# Shaping a nanobody against a Fic/DOC family protein

A tyrosine on a helix, offering both a broad ring and a hydrogen-bonding hydroxyl, marks this site on the Fic/DOC family protein of Corynebacterium cystitidis. All structures and binding outcomes here are computed by a model, not measured.

Target sequence: MIVGDGWTHYYYPGTRLLKNKLGLRDPDELSRAEVALSAVRAATYRDKYRPTSFTFETMAHMHRWLFQDIYDWAGQVRTGPRTGVVVKEHDGKPQAYLPWSRLYTAVDYQFGMLADEHFLQHLGREELVGRLAFHWAEINLIHPFREGNRRTQLLFFSELLDRAGYELHLERLRFGNPEREEFIAARFEAMRTAESSRLESLLARLISAEDWE

Starting nanobody: QVQLVESGGGSVQAGGSLRLSCAASGTRHRIPAMGWFRQAPGKEREGVAALIHPLGLTYYADSVKGRFTVSLDNAKNTVYLQMNSLKPEDTALYYCAAGQSLNLNPLLEGAYNYWGQGTQVTVSA

Predicted complex (target, then binder):
Amino acid sequence: MIVGDGWTHYYYPGTRLLKNKLGLRDPDELSRAEVALSAVRAATYRDKYRPTSFTFETMAHMHRWLFQDIYDWAGQVRTGPRTGVVVKEHDGKPQAYLPWSRLYTAVDYQFGMLADEHFLQHLGREELVGRLAFHWAEINLIHPFREGNRRTQLLFFSELLDRAGYELHLERLRFGNPEREEFIAARFEAMRTAESSRLESLLARLISAEDWE
Amino acid sequence: QVQLVESGGGSVQAGGSLRLSCAASGTRHRIPAMGWFRQAPGKEREGVAALIHPLGLTYYADSVKGRFTVSLDNAKNTVYLQMNSLKPEDTALYYCAAGQSLNLNPLLEGAYNYWGQGTQVTVSA
Repeated sequence: MIVGDGWTHYYYPGTRLLKNKLGLRDPDELSRAEVALSAVRAATYRDKYRPTSFTFETMAHMHRWLFQDIYDWAGQVRTGPRTGVVVKEHDGKPQAYLPWSRLYTAVDYQFGMLADEHFLQHLGREELVGRLAFHWAEINLIHPFREGNRRTQLLFFSELLDRAGYELHLERLRFGNPEREEFIAARFEAMRTAESSRLESLLARLISAEDWE
Repeated sequence: QVQLVESGGGSVQAGGSLRLSCAASGTRHRIPAMGWFRQAPGKEREGVAALIHPLGLTYYADSVKGRFTVSLDNAKNTVYLQMNSLKPEDTALYYCAAGQSLNLNPLLEGAYNYWGQGTQVTVSA
């Protein structure tokens, strides 16, 4: 049982710095190490794993894989904040993620819906992109991990699409590319409006059928 | 396709009550969100009441809080709007809506994929 707000325990005492397995106490060093180590893990995931189902357990395993070198809580659902919500700002507008008290129910519901849809396998392209945008926007709203939600989402949906016969062009979402900024904005718009059409339009441009000749 | 059928509209004097029903059928996907919207003549359609049943959340417009109650009969796949202490300004065409989103803004039309044809509520002074 976790006592208290479920959030303060993530930080070194008296700081706003995440406890980490590397012993780093400088925010910039932690950020650089996190980016570098998780990138290596993302690039090598397919050397070891070929998921055939896309459940929350699959997503949690991906999060553990990506962040196991850095955080003891890799692969675990966030434990808070038990009062209030996680808020992130985009263009000066705050957006709240799902409250902790609703996380397990929302995860069970949303991933159950994805399973009912056979993990979007065997859909025509138009239906696939629409349902992908919907599920992605909802999973982004849930925000199940303390950090690394975006990178875990990218891996999860890239692998889902690969099994469906599509490539998600992740290179177009690298830092500095305009489509990365559009991807961030589209996900915030879906949270703000409950409409995923902006995200759907972007995903339609980032996804291509794999050519098998 | 999902079909939504509203019933229970009608005419009532101010201070009266009505109960609207909306039965959903033909669902292909899980439908966690159900809501009621209304449109008075010459006005934009507005959200009145909604629920996101898996999360146990209900929402009401300020103009109806304390007077209206939204509820769900999961076994019948039917949402209800109990309208008490009705006022002439509640006169409108009332629409049932259903949506797949768990989004926290369920009084916005964007949360809803499916709409009924509407049922008229008329409240006379």

Numbering is sequential along each chain, not by an antibody scheme. The tyrosine is target Tyr109, and all three binding loops initially touch it. CDR1 also reaches target Asp116, CDR2 lies against target Arg102, and CDR3 hydrogen-bonds to target Glu138. Every edit is made in the binder, starting from the best design so far.

## Round 1

Leucine 55 to arginine with leucine 57 to methionine greatly underperforms the start in silico. Both leucines originally rest against target Arg102. A second arginine might repel it, but the variant cannot be placed reliably, so this is conjecture.

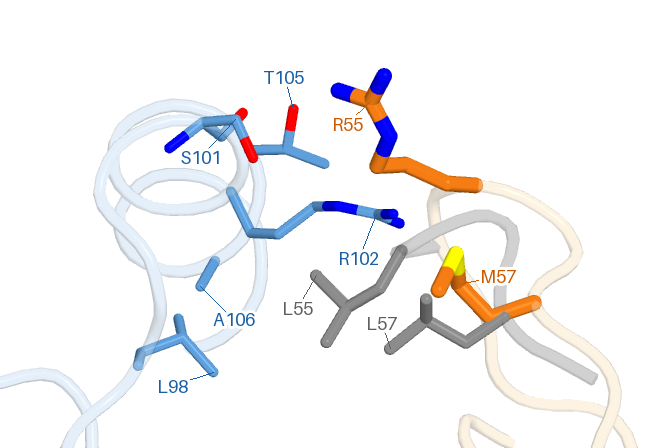
Leucine 55 to arginine and leucine 57 to methionine, overlaid on the earlier pose near target Arg102, with old side chains gray, new ones orange and target residues blue. In every panel, a dashed line is a polar contact in that particular model; only those that persist from model to model count as bonds in the text.

## Round 2

Glutamine 100 to tyrosine plus leucine 102 to isoleucine makes binding far less likely, by the model. Binder Tyr100 meets target Met113 but gives up the hydrogen bond to target Arg131, while Ile102 loses touch with target Ala106. Either loss could matter.

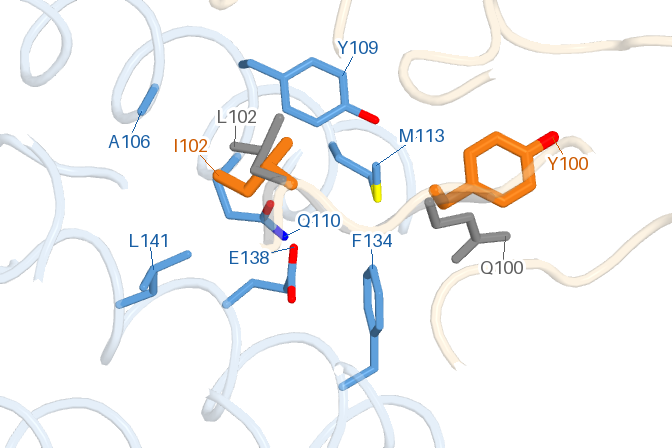
Glutamine 100 to tyrosine and leucine 102 to isoleucine, near target Ala106, Tyr109 and Met113.

## Round 3

Arginine 30 to histidine with glycine 56 to aspartate outperforms the start in silico, and both edits are kept. Binder His30 replaces a salt bridge to target Asp116 with a hydrogen bond and packing, and His29 switches its hydrogen bond from target Glu117 to Asp116. Binder Asp56 only grazes target Arg102, though their opposite charges may help.

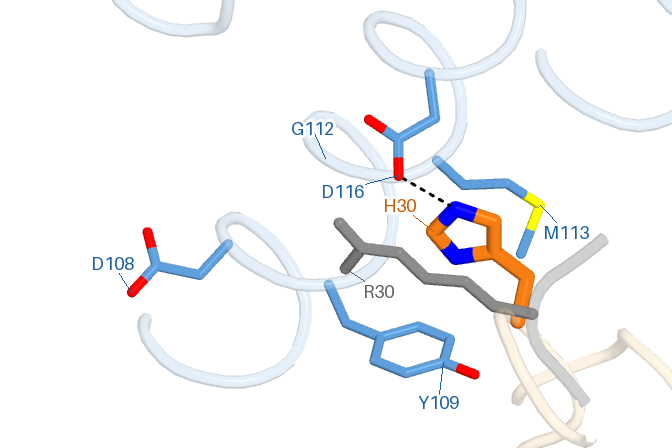
Arginine 30 to histidine, near target Met113 and Asp116.

## Round 4

With serine 101 to glycine and glycine 110 to arginine, the design is less likely to bind, by the model. Binder Arg110 gains contacts with target Thr193 and Ala194, but Gly101 has no hydroxyl to offer target Glu138. Both CDR1 histidines also lose their bonds to target Asp116.

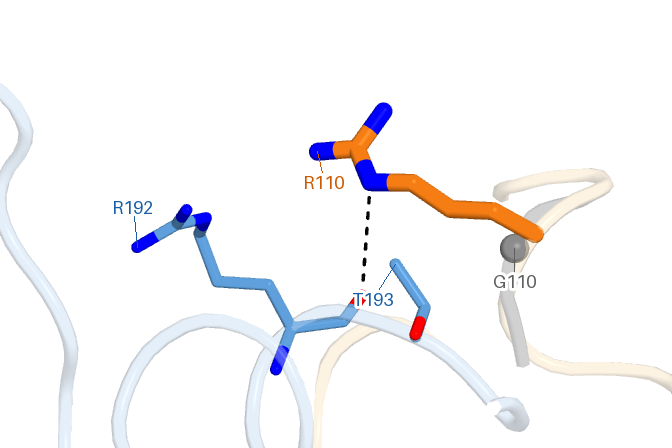
Glycine 110 to arginine near target Arg192 and Thr193, with the old binder overlaid on the new pose.

## Round 5

Aspartate 56 to glutamine and leucine 57 to phenylalanine together underperform in silico. Binder Phe57 still lies against target Arg102, but Gln56 has no lasting contact and Leu55 loses its backbone bond to that arginine. Removing the negative charge or adding bulk may unsettle the loop.

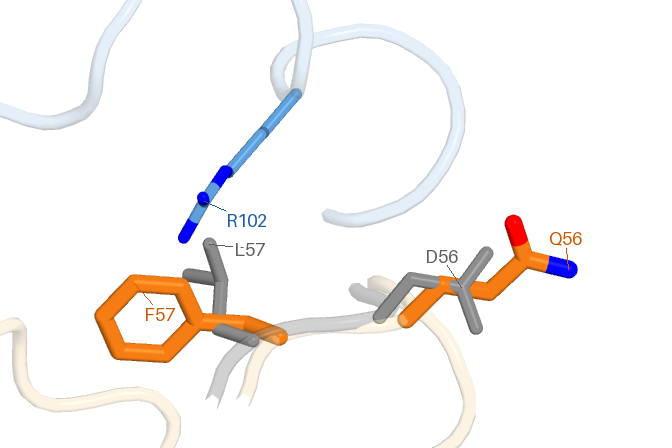
Aspartate 56 to glutamine and leucine 57 to phenylalanine, beside target Arg102.

## Round 6

Leucine 55 to isoleucine with leucine 102 to isoleucine underperforms by a wide margin in silico. Binder Ile55 keeps only target Thr105, losing Arg102 and Ala106. Binder Ile102 retains its contacts and adds target Ile142, while neighbouring Asn103 loses its bond to target Ala190. Branching nearer the backbone may distort either loop.

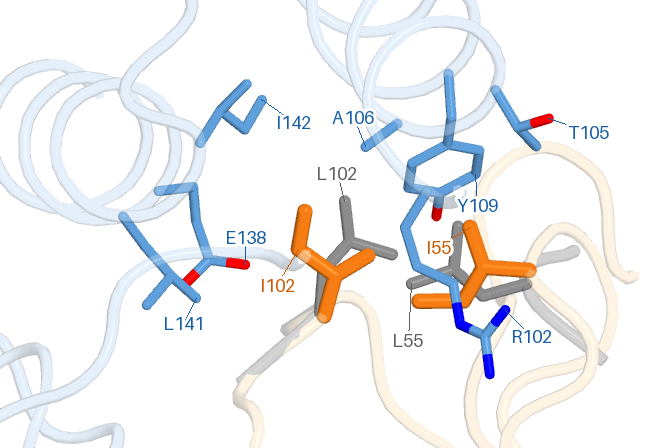
Leucines 55 and 102 to isoleucine, near target Thr105, Ala106 and Ile142.

## Round 7

After leucine 102 to tyrosine and asparagine 103 to valine, binding is much less likely, by the model. Binder Tyr102 adds a hydrogen bond to the backbone of target Ala106. Binder Val103 trades bonds to the target backbone at Ala190 and Met191 for contacts with Leu98, Glu138 and Leu141. CDR1 and CDR2 lose hydrogen bonds too, suggesting a poorer overall fit.

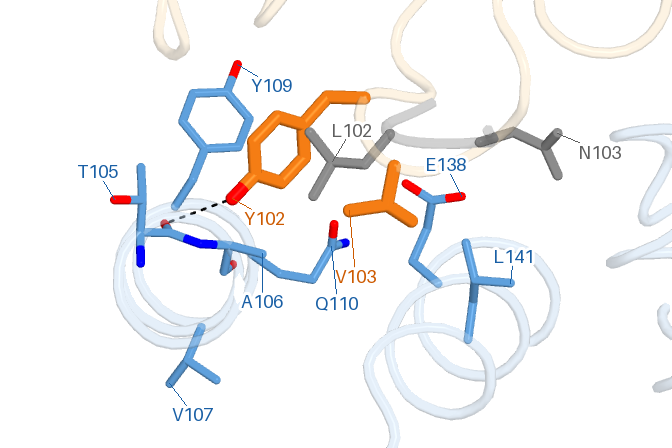
Leucine 102 to tyrosine and asparagine 103 to valine, near target Ala106, Glu138 and Leu141.

## Round 8

Glutamine 100 to tyrosine, now with glycine 110 to lysine, heavily underperforms in silico. Binder Lys110, like the glycine, only brushes the target. Binder Tyr100 again forfeits target Arg131 for Met113, which His30 leaves along with Asp116. The large ring may crowd CDR1.

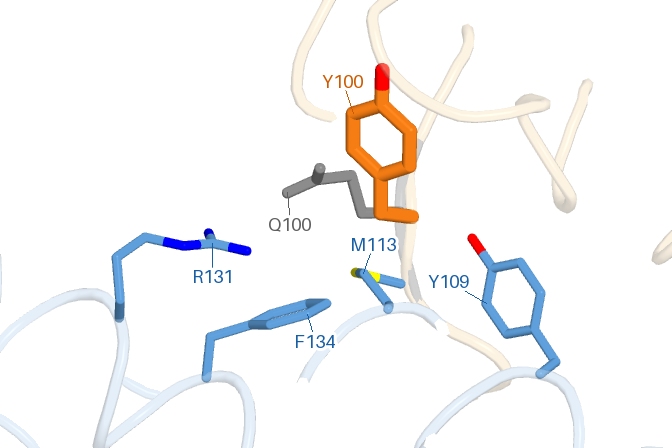
Glutamine 100 to tyrosine, near target Met113, Arg131 and Phe134.

## Round 9

Proline 32 to tyrosine and asparagine 103 to leucine leave the design less likely to bind, by the model. Binder Tyr32 adds contact with target Met113, but Ile31 loses its backbone bond to target Tyr109. Like valine, binder Leu103 settles by target Leu98 and Leu141, apparently a poor exchange for the amide's hydrogen bonds.

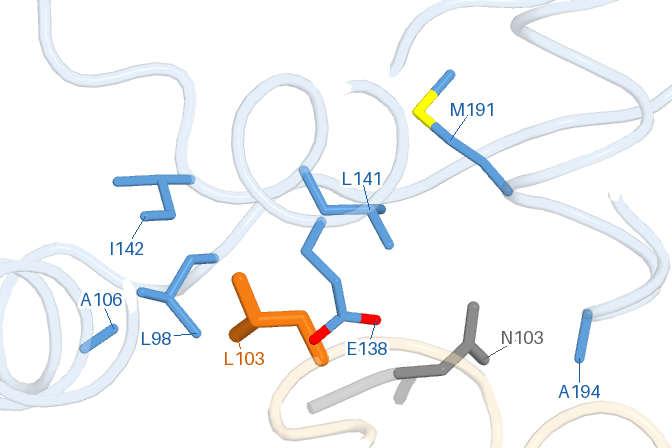
Asparagine 103 to leucine, near target Leu98, Leu141 and Met191.

## Round 10

Leucine 55 to isoleucine with leucine 102 to threonine sharply underperforms in silico. The leucines normally cover target Ala106 and its neighbours. Small, polar threonine may suit that surface badly, but the pose is too uncertain to tell.

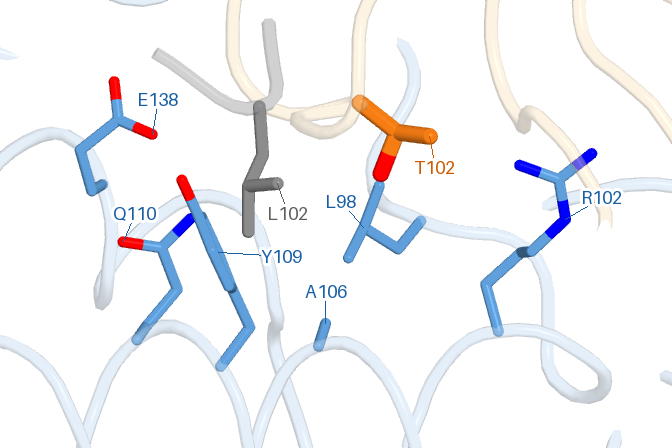
Leucine 102 to threonine, near target Ala106 and Tyr109.

## Round 11

Asparagine 103 to methionine plus leucine 104 to isoleucine makes binding far less likely, by the model. Binder Met103 still touches target Ala194 but cannot donate the amide's hydrogen bonds. Binder Ile104 slides from target Leu98 and Pro99 to Ala96 and Tyr97, and CDR1 sheds contacts as well.

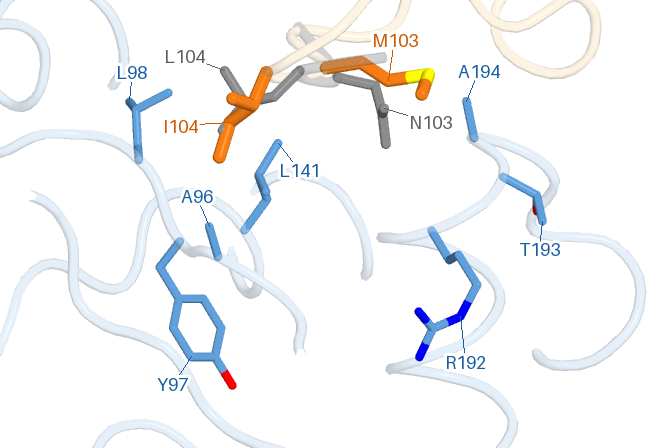
Asparagine 103 to methionine and leucine 104 to isoleucine, near target Tyr97, Leu98 and Ala194.

## Round 12

The pairing of proline 32 to leucine and glycine 110 to aspartate strongly underperforms in silico. No dependable pose emerges to explain why. Leucine might crowd target Tyr109, where the proline rests, or aspartate might repel target Glu195.

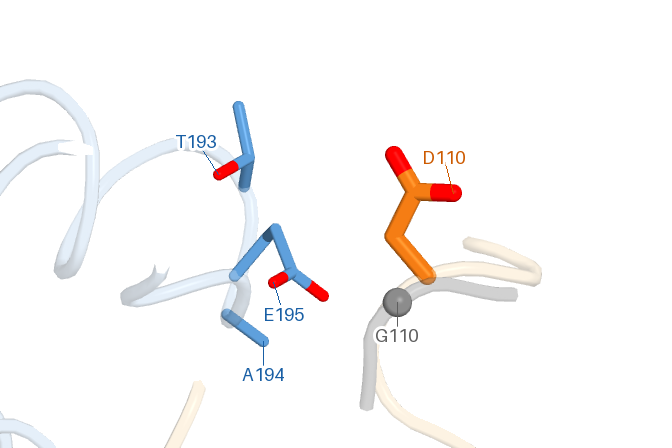
Glycine 110 to aspartate, near target Thr193, Ala194 and Glu195.

## Round 13

With proline 32 to arginine and leucine 57 to alanine, binding is again much less likely, by the model. The original residues touch target Tyr109 and Arg102, respectively. Extra bulk at one and lost packing at the other are plausible causes, but the new contacts cannot be assigned reliably.

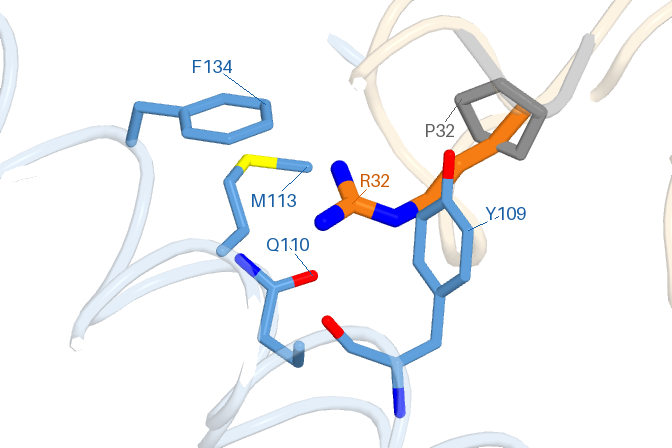
Proline 32 to arginine, overlaid on the earlier pose near target Tyr109 and Met113.

## Round 14

Proline 32 to glycine with proline 54 to valine outperforms the best design so far in silico, and both edits are carried forward. Binder Val54 preserves the packing against target Tyr109. That tyrosine now hydrogen-bonds to the binder backbone at His30, Gly32 and Gln100 instead of Ile31, and the backbone of binder Asp56 bonds to target Arg102. Replacing a proline frees a backbone NH and relaxes the loop, which may permit this arrangement, though neither edit is tested alone.

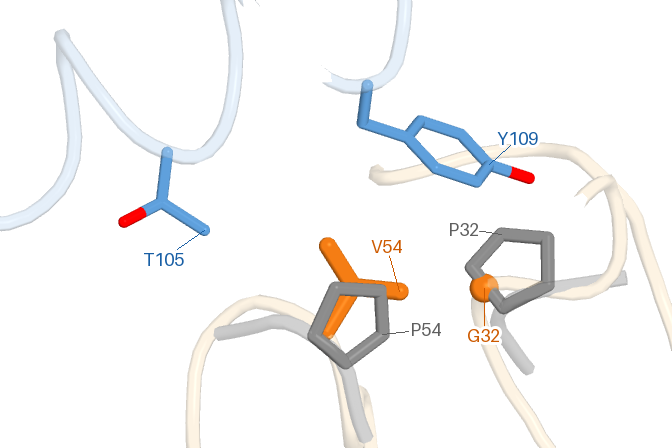
Proline 32 to glycine and proline 54 to valine, near target Thr105 and Tyr109.

## Round 15

Serine 101 to proline with leucine 104 to phenylalanine greatly underperforms in silico. Binder Phe104 spreads across the target loop from Ala96 to Pro99, but Pro101 loses the bond to target Glu138. Binder Asn103 and Asn105 each lose a bond to the target backbone. Broader packing seems not to compensate.

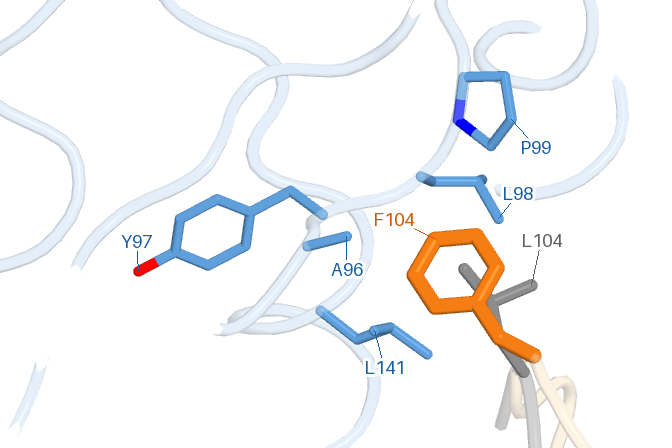
Leucine 104 to phenylalanine, near target Tyr97, Leu98 and Pro99.

## Round 16

Arginine 28 to threonine and asparagine 105 to glutamine leave binding about as likely, by the model, and are not kept. Neither residue at binder position 28 holds a steady contact, and Gln105 preserves the amide's bonds to the backbone of target Met191 and Arg192. Binder His29 loses its bond to target Asp116 at little apparent cost.

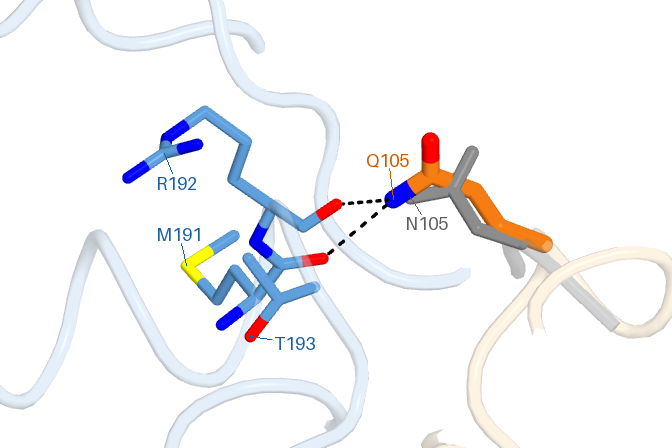
Asparagine 105 to glutamine, near target Met191 and Arg192.

## Round 17

Histidine 29 to tyrosine with leucine 55 to isoleucine roughly matches the best design so far in silico, without replacing it. Binder Tyr29 gives up target Asp116, while Ile55 this time holds target Arg102 and Ala106. This hints that position 102 drives the losses in rounds 6 and 10, although the surrounding loops have since changed.

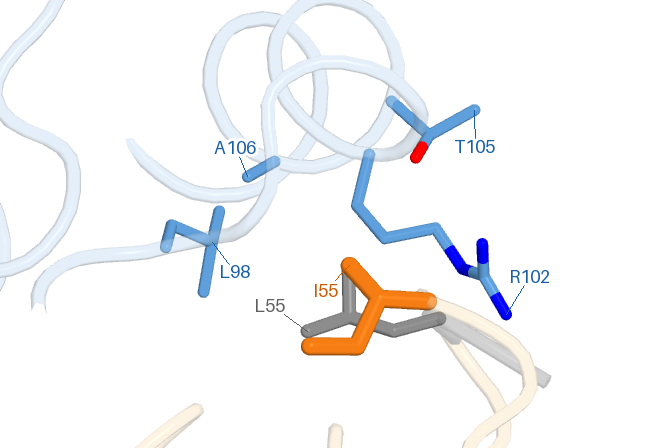
Leucine 55 to isoleucine, near target Arg102 and Ala106.

## Round 18

Serine 101 to tyrosine plus leucine 108 to glutamine makes the design far less likely to bind, by the model. Binder Tyr101 hydrogen-bonds to target Ser196 instead of Glu138, and Gln108 loses most of the contact with target Thr193. Binder Asn103 and Asn105 lose bonds to the target backbone, suggesting that CDR3 shifts.

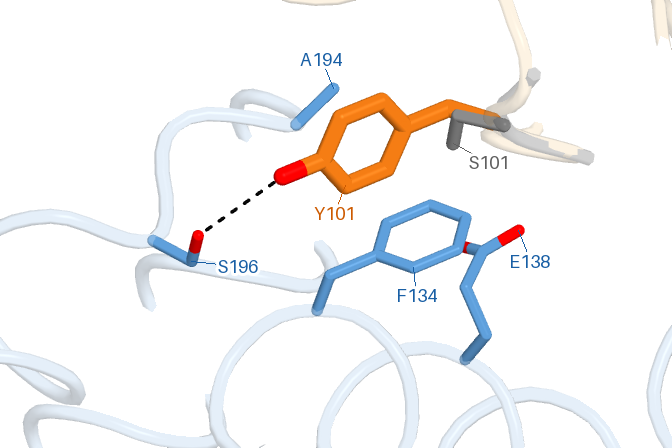
Serine 101 to tyrosine, near target Phe134, Glu138 and Ser196.

## The resulting design

The best design overall comes from round 14. It carries arginine 30 to histidine, proline 32 to glycine, proline 54 to valine and glycine 56 to aspartate. It far outperforms the start in silico, and its interface is predicted with confidence.

Final sequence: QVQLVESGGGSVQAGGSLRLSCAASGTRHHIGAMGWFRQAPGKEREGVAALIHVLDLTYYADSVKGRFTVSLDNAKNTVYLQMNSLKPEDTALYYCAAGQSLNLNPLLEGAYNYWGQGTQVTVSA

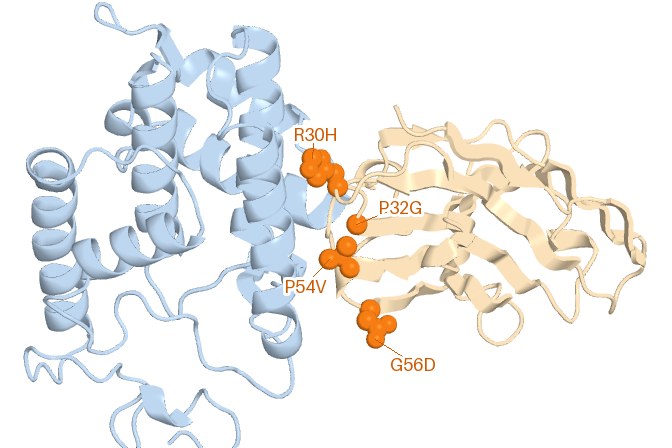
The whole final complex, with the target pale blue, the binder pale orange and side chains that differ from the start as orange spheres.

## What this target wants

Because edits come in pairs, preferences at single positions are inferences. Around target Tyr109, the predictions favor backbone hydrogen bonds and small binder residues, Gly32 and Val54. They also favor binder His30 against target Asp116, and an acidic Asp56 between aliphatic residues at 55 and 57 facing target Arg102.

In CDR3, they favor an amide at 100 for target Arg131, a small hydroxyl at 101 for target Glu138, leucine at 102 for target Ala106 and Tyr109, and amides at 103 and 105 for the target backbone from Ala190 to Arg192. Binder positions 28 and 29 appear tolerant.

The predictions argue against bulk at binder position 32, charge at 110, and replacing the polar side chains at 100, 101 or 103 with aromatic or hydrophobic ones, even where these add packing.